# Mutations in a minibinder against glycine cleavage system H protein

The target is bacterial glycine cleavage system H protein.

Target sequence: MSTYPDDLLYSRDHTWARVDDTVVTIGITDFAQENLGDIISVDLYTVDSAVKQGEPFGLIESSKATVELIAPVSGDIIAVNEDLFDDVGVLECDVYDAGWMIAVAIDRVDELDDLLDPDDYEEYVDQVQGRR

Starting minibinder sequence: SPYSSEELALAAEFLRLLKKLMEENPDKSAEEMIEMIADLIREMDEIVEESDLTEEQKERLRRIFIDFSAIALSKQYGEEPEEYKEILKERVER

Predicted complex (target, then binder):
């Protein structure tokens, strides 16, 4: 049984991507959320910002650190989840639905080939944790 | 307020059409391009009006159409995006 939703793709920077044609919705995985500790705030780039695969789209402040949120795909931000600015607690309960962060109109479809399916992401997480 | 998949699809489609329009018409003046973009926005507004989106979602899309267009015009012709936003709002509303 996969611990990660089977309709998503994943990055090695612990973001998930829901692909719907040329629109990709992005958030963090529950693995990332658990490693952050107590989340204090989320700061996201705005609608009409451009993002590039492997570069930031925002920041999370937590009790442990400030962590950059790394874009899994390149394109233009067309939507931002402003509910996260009022209530970061959503990220502790539902990272894959209510905890979505940005939606991107992608301009490089080939970048999706770099993302991991759920089984490959689970294997990657096991490697990071020193398991196999 | 949540984004629907239809709202996101319309935003992405507009952006694709905007980029294509400007790429295919590199020799147009700013005034000519503003008119062409205003026509595109009006066509997209008709689709938005016929959609099942809420009034909040429709208004959010209309803002997106203006904002992306203003930034594209600014990159191409050099004025501040805010000036193009005001021009486009007036041109589309007439």
């Amino acid at each position: 049984m996969s611990t990660y939703p089977d309709d998503l793709l994943y990055s090695r920077d612990h973001t998930w991507a829901r692909v719907d044609d040329t629109v990709v919705t992005i958030g963090i995985t529950d693995f990332a959320q658990e490693n952050l500790g107590d989340i204090i705030s989320v700061d996201l780039y705005t609608v009409d910002s451009a993002v590039k695969q492997g570069e930031p789209f925002g920041l999370i402040e937590s009790s442990k650190a400030t962590v950059e949120l790394i874009a899994p795909v390149s394109g233009d931000i067309i939507a931002v989840n402003e509910d996260l600015f009022d209530d970061v607690g959503v990220l502790e309960c539902d990272v894959y639905d209510a905890g979505w962060m940005i939606a991107v109109a992608i301009d490089r479809v080939d970048e999706l080939d770099d993302l991991l399916d759920p089984d490959d992401y689970e294997e990657y997480v096991d490697q990071v944790q020193g398991r196999r | 307020s949540p984004y629907s998949s239809e709202e996101l699809a319309l935003a992405a489609e507009f952006l694709r059409l905007l980029k294509k329009l400007m790429e295919e018409n590199p020799d147009k003046s700013a005034e000519e391009m503003i008119e062409m973009i205003a026509d595109l926005i009006r066509e997209m507004d008709e689709i938005v009006e016929e959609s099942d989106l809420t009034e909040e979602q429709k208004e959010r899309l209309r803002r997106i159409f203006i904002d992306f267009s203003a930034i594209a015009l600014s990159k191409q012709y050099g004025e501040e995006p805010e000036e193009y936003k005001e021009i486009l709002k007036e041109r589309v509303e007439r």

All structures and outcomes here are computational predictions, not experimental measurements.

## p.Ala11Thr/p.Ile71Arg

Binder Ala11, in helix 1, rests against target Ile78, while Ile71, in helix 3, meets target Asp48. With threonine and arginine in their places, the modelled interaction gets stronger, and this candidate becomes the parent sequence. Both contacts persist, and Arg71 adds a salt bridge to Asp48. The charge pairing may help, but neither mutation is tested alone.

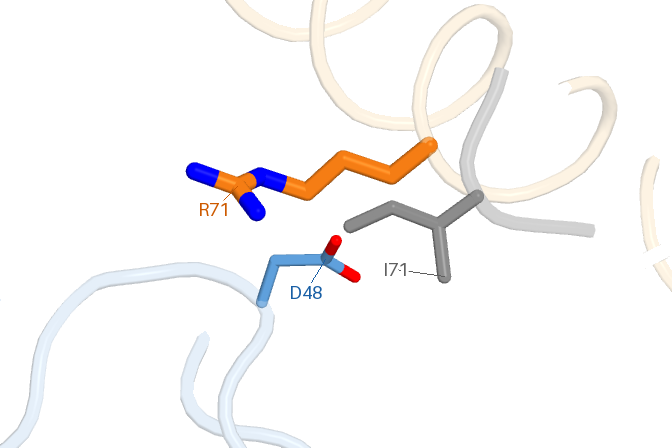
Close-up of p.Ile71Arg, with the old side chain gray, the new one orange and target Asp48 blue. Dashes in these pictures mark polar contacts in a single prediction; the discussion ignores those that don't recur across predictions.

## p.Tyr3Ile/p.Arg71Phe

Binder Tyr3, in the N-terminal loop, lies against target Ala79 and Trp100, and binder Arg71 pairs with target Asp48. The two mutations make the modelled interaction much weaker. No reliable pose emerges, so the lost tyrosine ring and the lost charge are only possible causes.

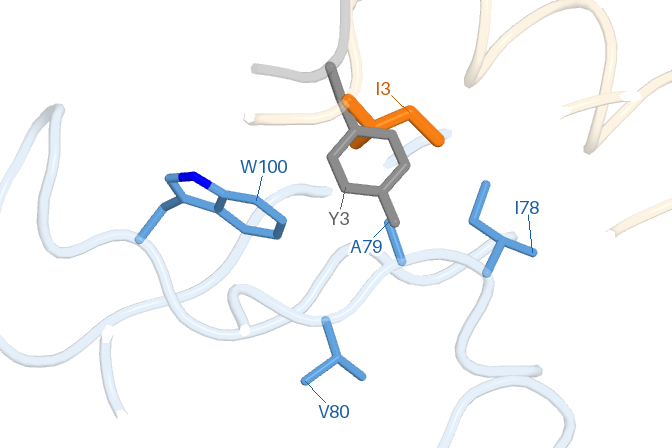
Mutation p.Tyr3Ile, overlaid on the parent pose near target Ala79 and Trp100.

## p.Ser5Ala/p.Leu8Gln

In binder helix 1, Ser5 grazes target Asp20, and Leu8 sits against target Val23, Ile78 and Ala103. The modelled interaction weakens in this candidate. Ala5 makes no consistent contact, Gln8 meets target Ile78 and Ala79, and binder Tyr3 loses target Trp100. A polar amide probably suits this hydrophobic patch less well than leucine.

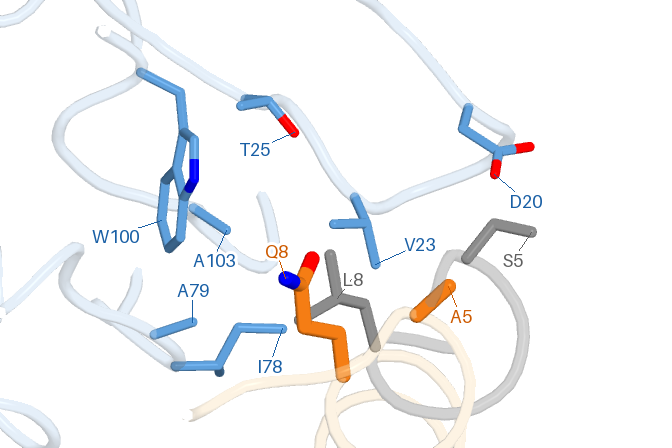
Mutations p.Ser5Ala/p.Leu8Gln, with target Asp20, Val23, Ile78, Ala79 and Ala103.

## p.Tyr3Met/p.Leu8Val

Methionine replaces the binder tyrosine touching target Ala79 and Trp100, and valine replaces the leucine touching target Val23, Ile78 and Ala103. The result is a far weaker modelled interaction, with the binder's placement uncertain. Losing a ring and shortening a side chain may leave both surfaces poorly covered.

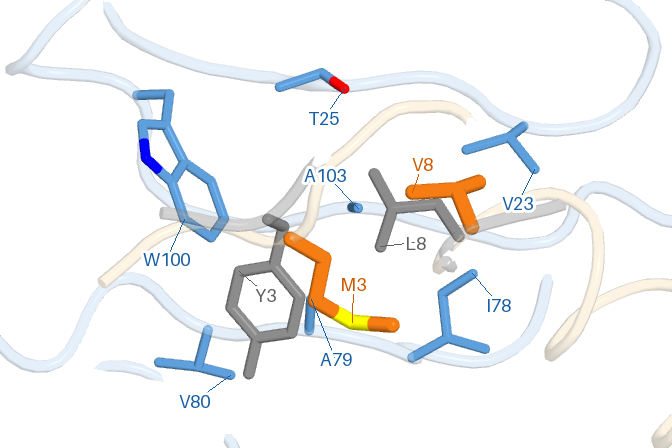
Mutations p.Tyr3Met/p.Leu8Val, overlaid on the parent pose near target Val23, Ile78 and Trp100.

## p.Lys19Tyr/p.Ile64Val

Binder Lys19, in helix 1, forms a salt bridge with target Asp76, while Ile64, in helix 3, only brushes target Ile78. Here the modelled interaction strengthens, and both mutations join the parent sequence. Tyr19 hydrogen-bonds to Asp76, and Val64 lightly touches target Val47. Tyrosine may offer the carboxylate a less flexible partner than lysine, although the valine could also contribute.

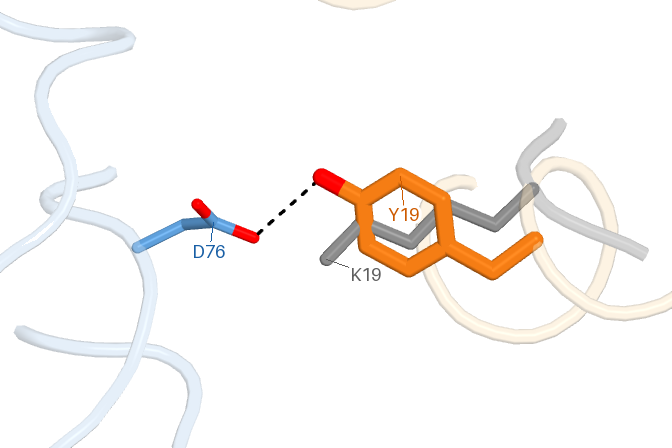
Mutation p.Lys19Tyr beside target Asp76.

## p.Leu15Ile/p.Phe68Gly

Binder Leu15, in helix 1, contacts target Asp76, and Phe68, in helix 3, spans target Asp48, Asp76 and Ile78. Mutating both sharply weakens the modelled interaction and leaves no dependable pose. Glycine removes a broad packing surface and tends to destabilize helices, and β-branched isoleucine may add to the cost.

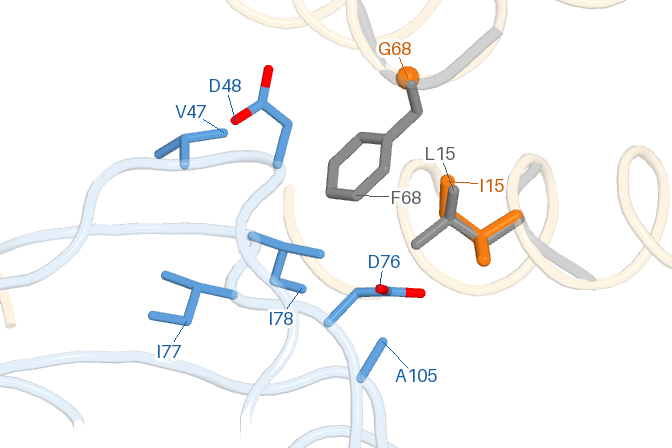
Mutations p.Leu15Ile/p.Phe68Gly, overlaid on the parent pose near target Asp48, Asp76 and Ile78.

## p.Leu8Met/p.Ala12Ile

In the current parent sequence, Leu8 contacts target Val23 and Ile78, and Ala12, one helical turn along, skims target Thr22, Val23 and Ala105. This candidate's modelled interaction is much weaker, and its pose is unresolved. Isoleucine may crowd a space suited to alanine, or methionine may fit less snugly than leucine.

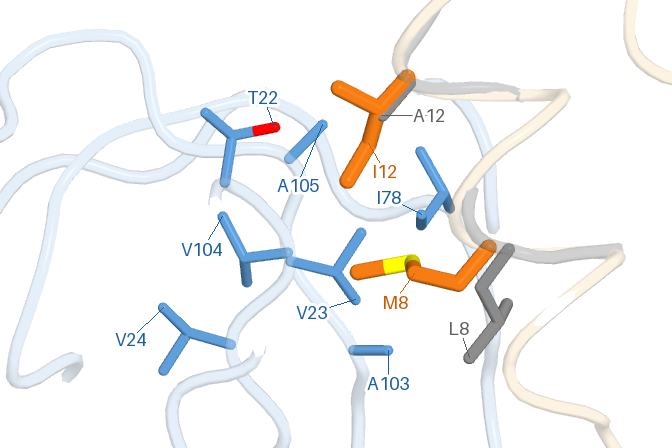
Mutations p.Leu8Met/p.Ala12Ile, overlaid on the parent pose near target Thr22, Val23, Ile78 and Ala105.

## p.Tyr3Ala/p.Leu8Gln

These mutations replace binder Tyr3, against target Ala79 and Trp100, and binder Leu8, against target Val23 and Ile78. The modelled interaction gets far weaker. The binder shifts: Ala3 only grazes target Arg18, Gln8 meets target Ile78 and Ala79, and binder Ser4 gains packing and a hydrogen bond with target Asp20. These contacts apparently cannot replace the original hydrophobic ones.

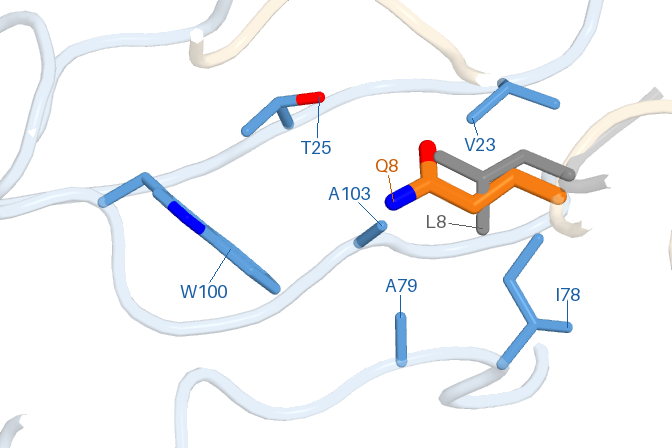
Mutation p.Leu8Gln, with target Val23, Ile78, Ala79 and Trp100.

## p.Leu8Gln/p.Phe68Leu

Binder Leu8 and Phe68 both touch target Ile78, with the former also reaching target Val23 and the latter target Asp48 and Asp76. A much weaker modelled interaction follows their replacement, without a trustworthy pose. Packing around Ile78 plausibly suffers from both helices at once.

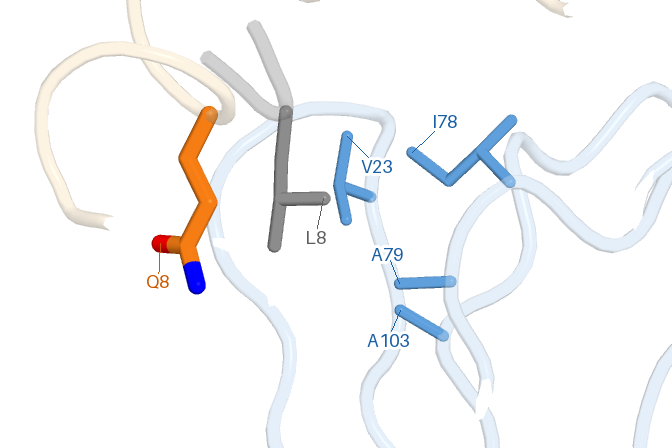
Mutation p.Leu8Gln, with target Val23, Ile78, Ala79 and Ala103.

## p.Leu15Tyr/p.Phe68Lys

Tyrosine replaces binder Leu15 beside target Asp76, and lysine replaces binder Phe68 over target Asp48, Asp76 and Ile78. The modelled interaction weakens greatly, and the binder cannot be placed reliably. Despite the nearby aspartates, a positive charge may be no substitute for the ring, and tyrosine may be too bulky at position 15.

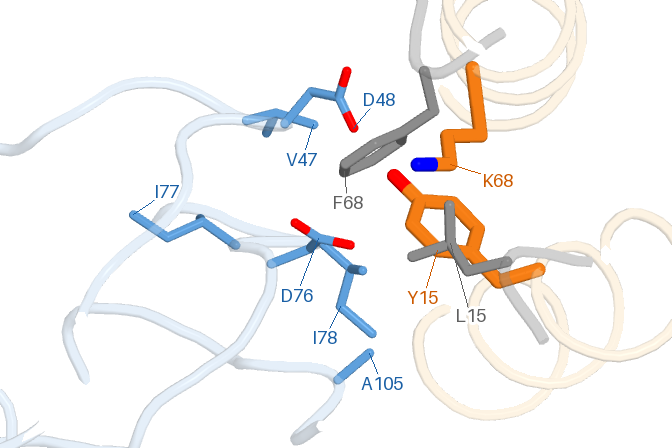
Mutations p.Leu15Tyr/p.Phe68Lys, with target Asp48, Asp76 and Ile78.

## p.Thr11Ala/p.Arg71Ile

Binder Thr11, against target Ile78, and binder Arg71, salt-bridged to target Asp48, return to their starting identities. The modelled interaction gets stronger, making this the new parent sequence. Ala11 and Ile71 keep the packing contacts without the salt bridge. The opposite exchange is favored before Tyr19 and Val64 are present, so context may matter, but the contacts do not explain the reversal.

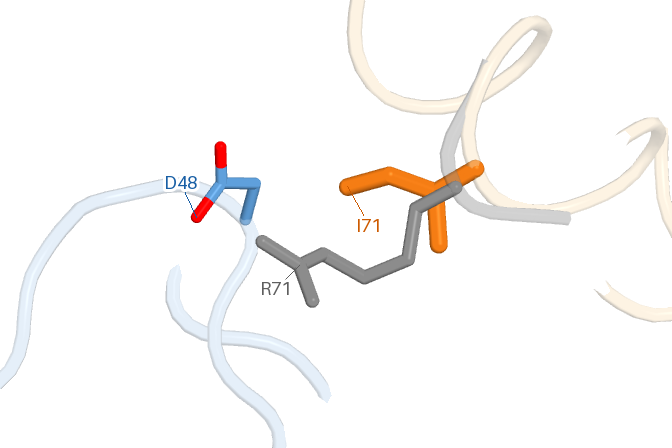
Mutation p.Arg71Ile beside target Asp48.

## p.Tyr3Ile/p.Ile71Arg

Binder Tyr3 contacts target Ala79 and Trp100, and the restored Ile71 contacts target Asp48. With both mutated, the modelled interaction is far weaker. Ile3 nevertheless touches both of tyrosine's partners, and Arg71 forms a salt bridge with Asp48 and a hydrogen bond to its backbone. An aliphatic side chain may not reproduce aromatic packing, though arginine's share in the loss is unknown.

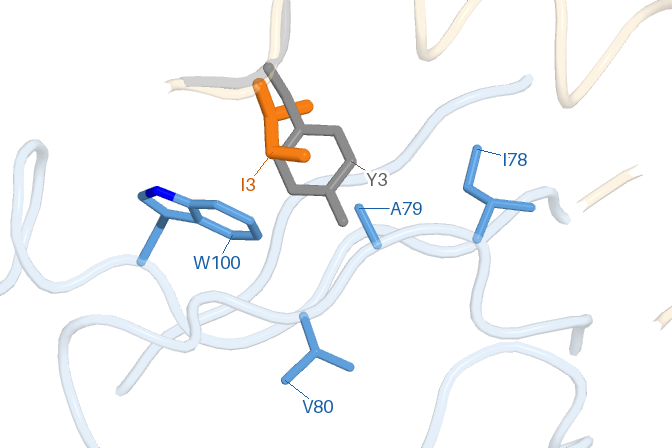
Mutation p.Tyr3Ile, with target Ala79 and Trp100.

## p.Tyr3Val/p.Tyr19Lys

Two binder tyrosines change: Tyr3, against target Ala79 and Trp100, and Tyr19, hydrogen-bonded to target Asp76. The modelled interaction loses much of its strength. Val3 retains only Trp100, and Lys19 regains its salt bridge. Binder Phe68 loses target Asp76, while binder Asp67 no longer lies near the like-charged target Asp48. Reduced packing probably outweighs any electrostatic benefit.

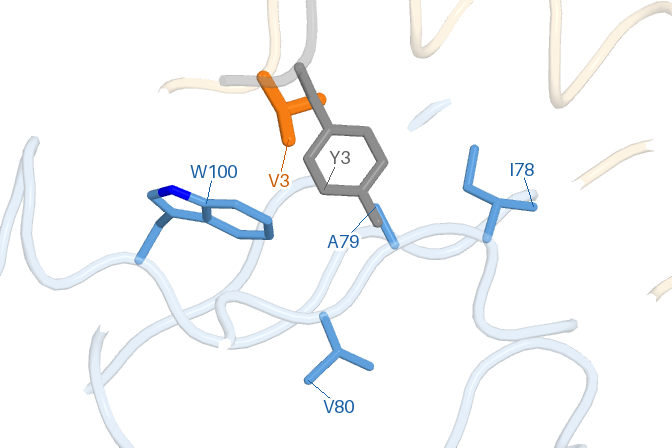
Mutation p.Tyr3Val, with target Ala79 and Trp100.

## p.Leu8Val/p.Ala12Asn

Binder Leu8 now touches target Val23, Ile78 and Ala103, while binder Ala12 has marginal contact with target Thr22, Val23, Ile78 and Ala105. This pair of mutations leaves the modelled interaction much weaker and the pose uncertain. Valine may be too short, and asparagine too large or polar for these mostly hydrophobic surroundings.

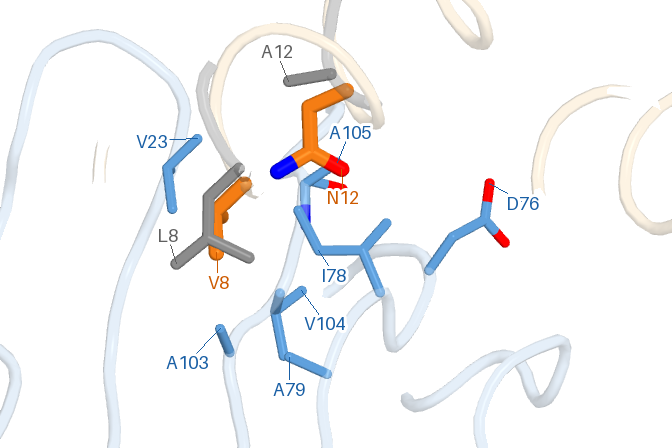
Mutations p.Leu8Val/p.Ala12Asn, overlaid on the parent pose near target Val23, Ile78, Ala103 and Ala105.

## p.Phe68Tyr/p.Ile71Ser

Binder Phe68 covers target Asp48, Asp76 and Ile78, sharing Asp48 with binder Ile71. Introducing hydroxyl-bearing residues at both positions greatly weakens the modelled interaction, and no reliable pose results. Tyrosine's hydroxyl may be hard to accommodate, while serine offers little packing surface.

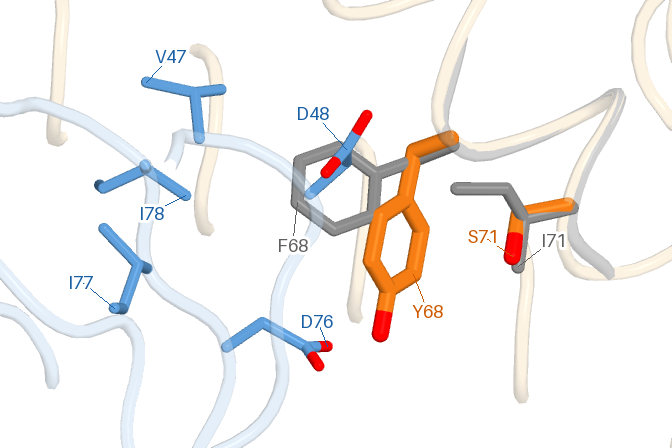
Mutations p.Phe68Tyr/p.Ile71Ser, overlaid on the parent pose near target Asp48, Asp76 and Ile78.

## p.Tyr3Asp/p.Ala9Tyr

Binder Tyr3 rests on target Ala79 and Trp100, and Ala9, in helix 1, just reaches target Val23. The modelled interaction becomes far weaker in this candidate, with no clear binding geometry. A carboxylate is probably a poor partner for that nonpolar surface, and a ring at position 9 may cause crowding.

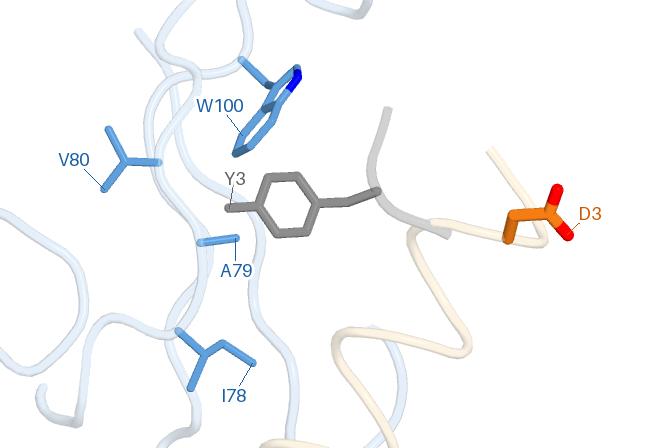
Mutation p.Tyr3Asp, overlaid on the parent pose near target Ala79 and Trp100.

## Final design and target preferences

The best design comes from the p.Thr11Ala/p.Arg71Ile candidate and differs from the start only by p.Lys19Tyr/p.Ile64Val. Its modelled interaction is much stronger than the starting design's, and its interface is predicted with confidence.

Final sequence: SPYSSEELALAAEFLRLLYKLMEENPDKSAEEMIEMIADLIREMDEIVEESDLTEEQKERLRRVFIDFSAIALSKQYGEEPEEYKEILKERVER

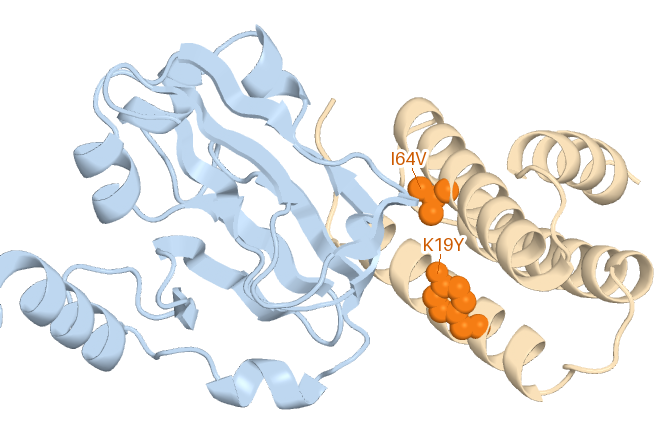
The final complex, with the target pale blue, the binder pale orange and the p.Lys19Tyr/p.Ile64Val side chains as orange spheres.

The predictions favor hydrophobic coverage of the target's strands around Ile78. On the binder, that means aromatic Tyr3 against target Ala79 and Trp100, Leu8 against target Val23, Ile78 and Ala103, and Phe68 across target Asp48, Asp76 and Ile78. They also favor hydrogen-bonding Tyr19 at target Asp76, together with Val64. In that background, small Ala11 with nonpolar Ile71 is preferred to threonine with arginine, so a salt bridge to target Asp48 appears dispensable.

The predictions argue against non-aromatic residues at binder position 3, shorter, more flexible or polar replacements for Leu8, and even conservative changes to Phe68. Added bulk at positions 9 and 12 and changes to Leu15 also warrant caution. Because every candidate carries two mutations, each single-position preference remains an inference.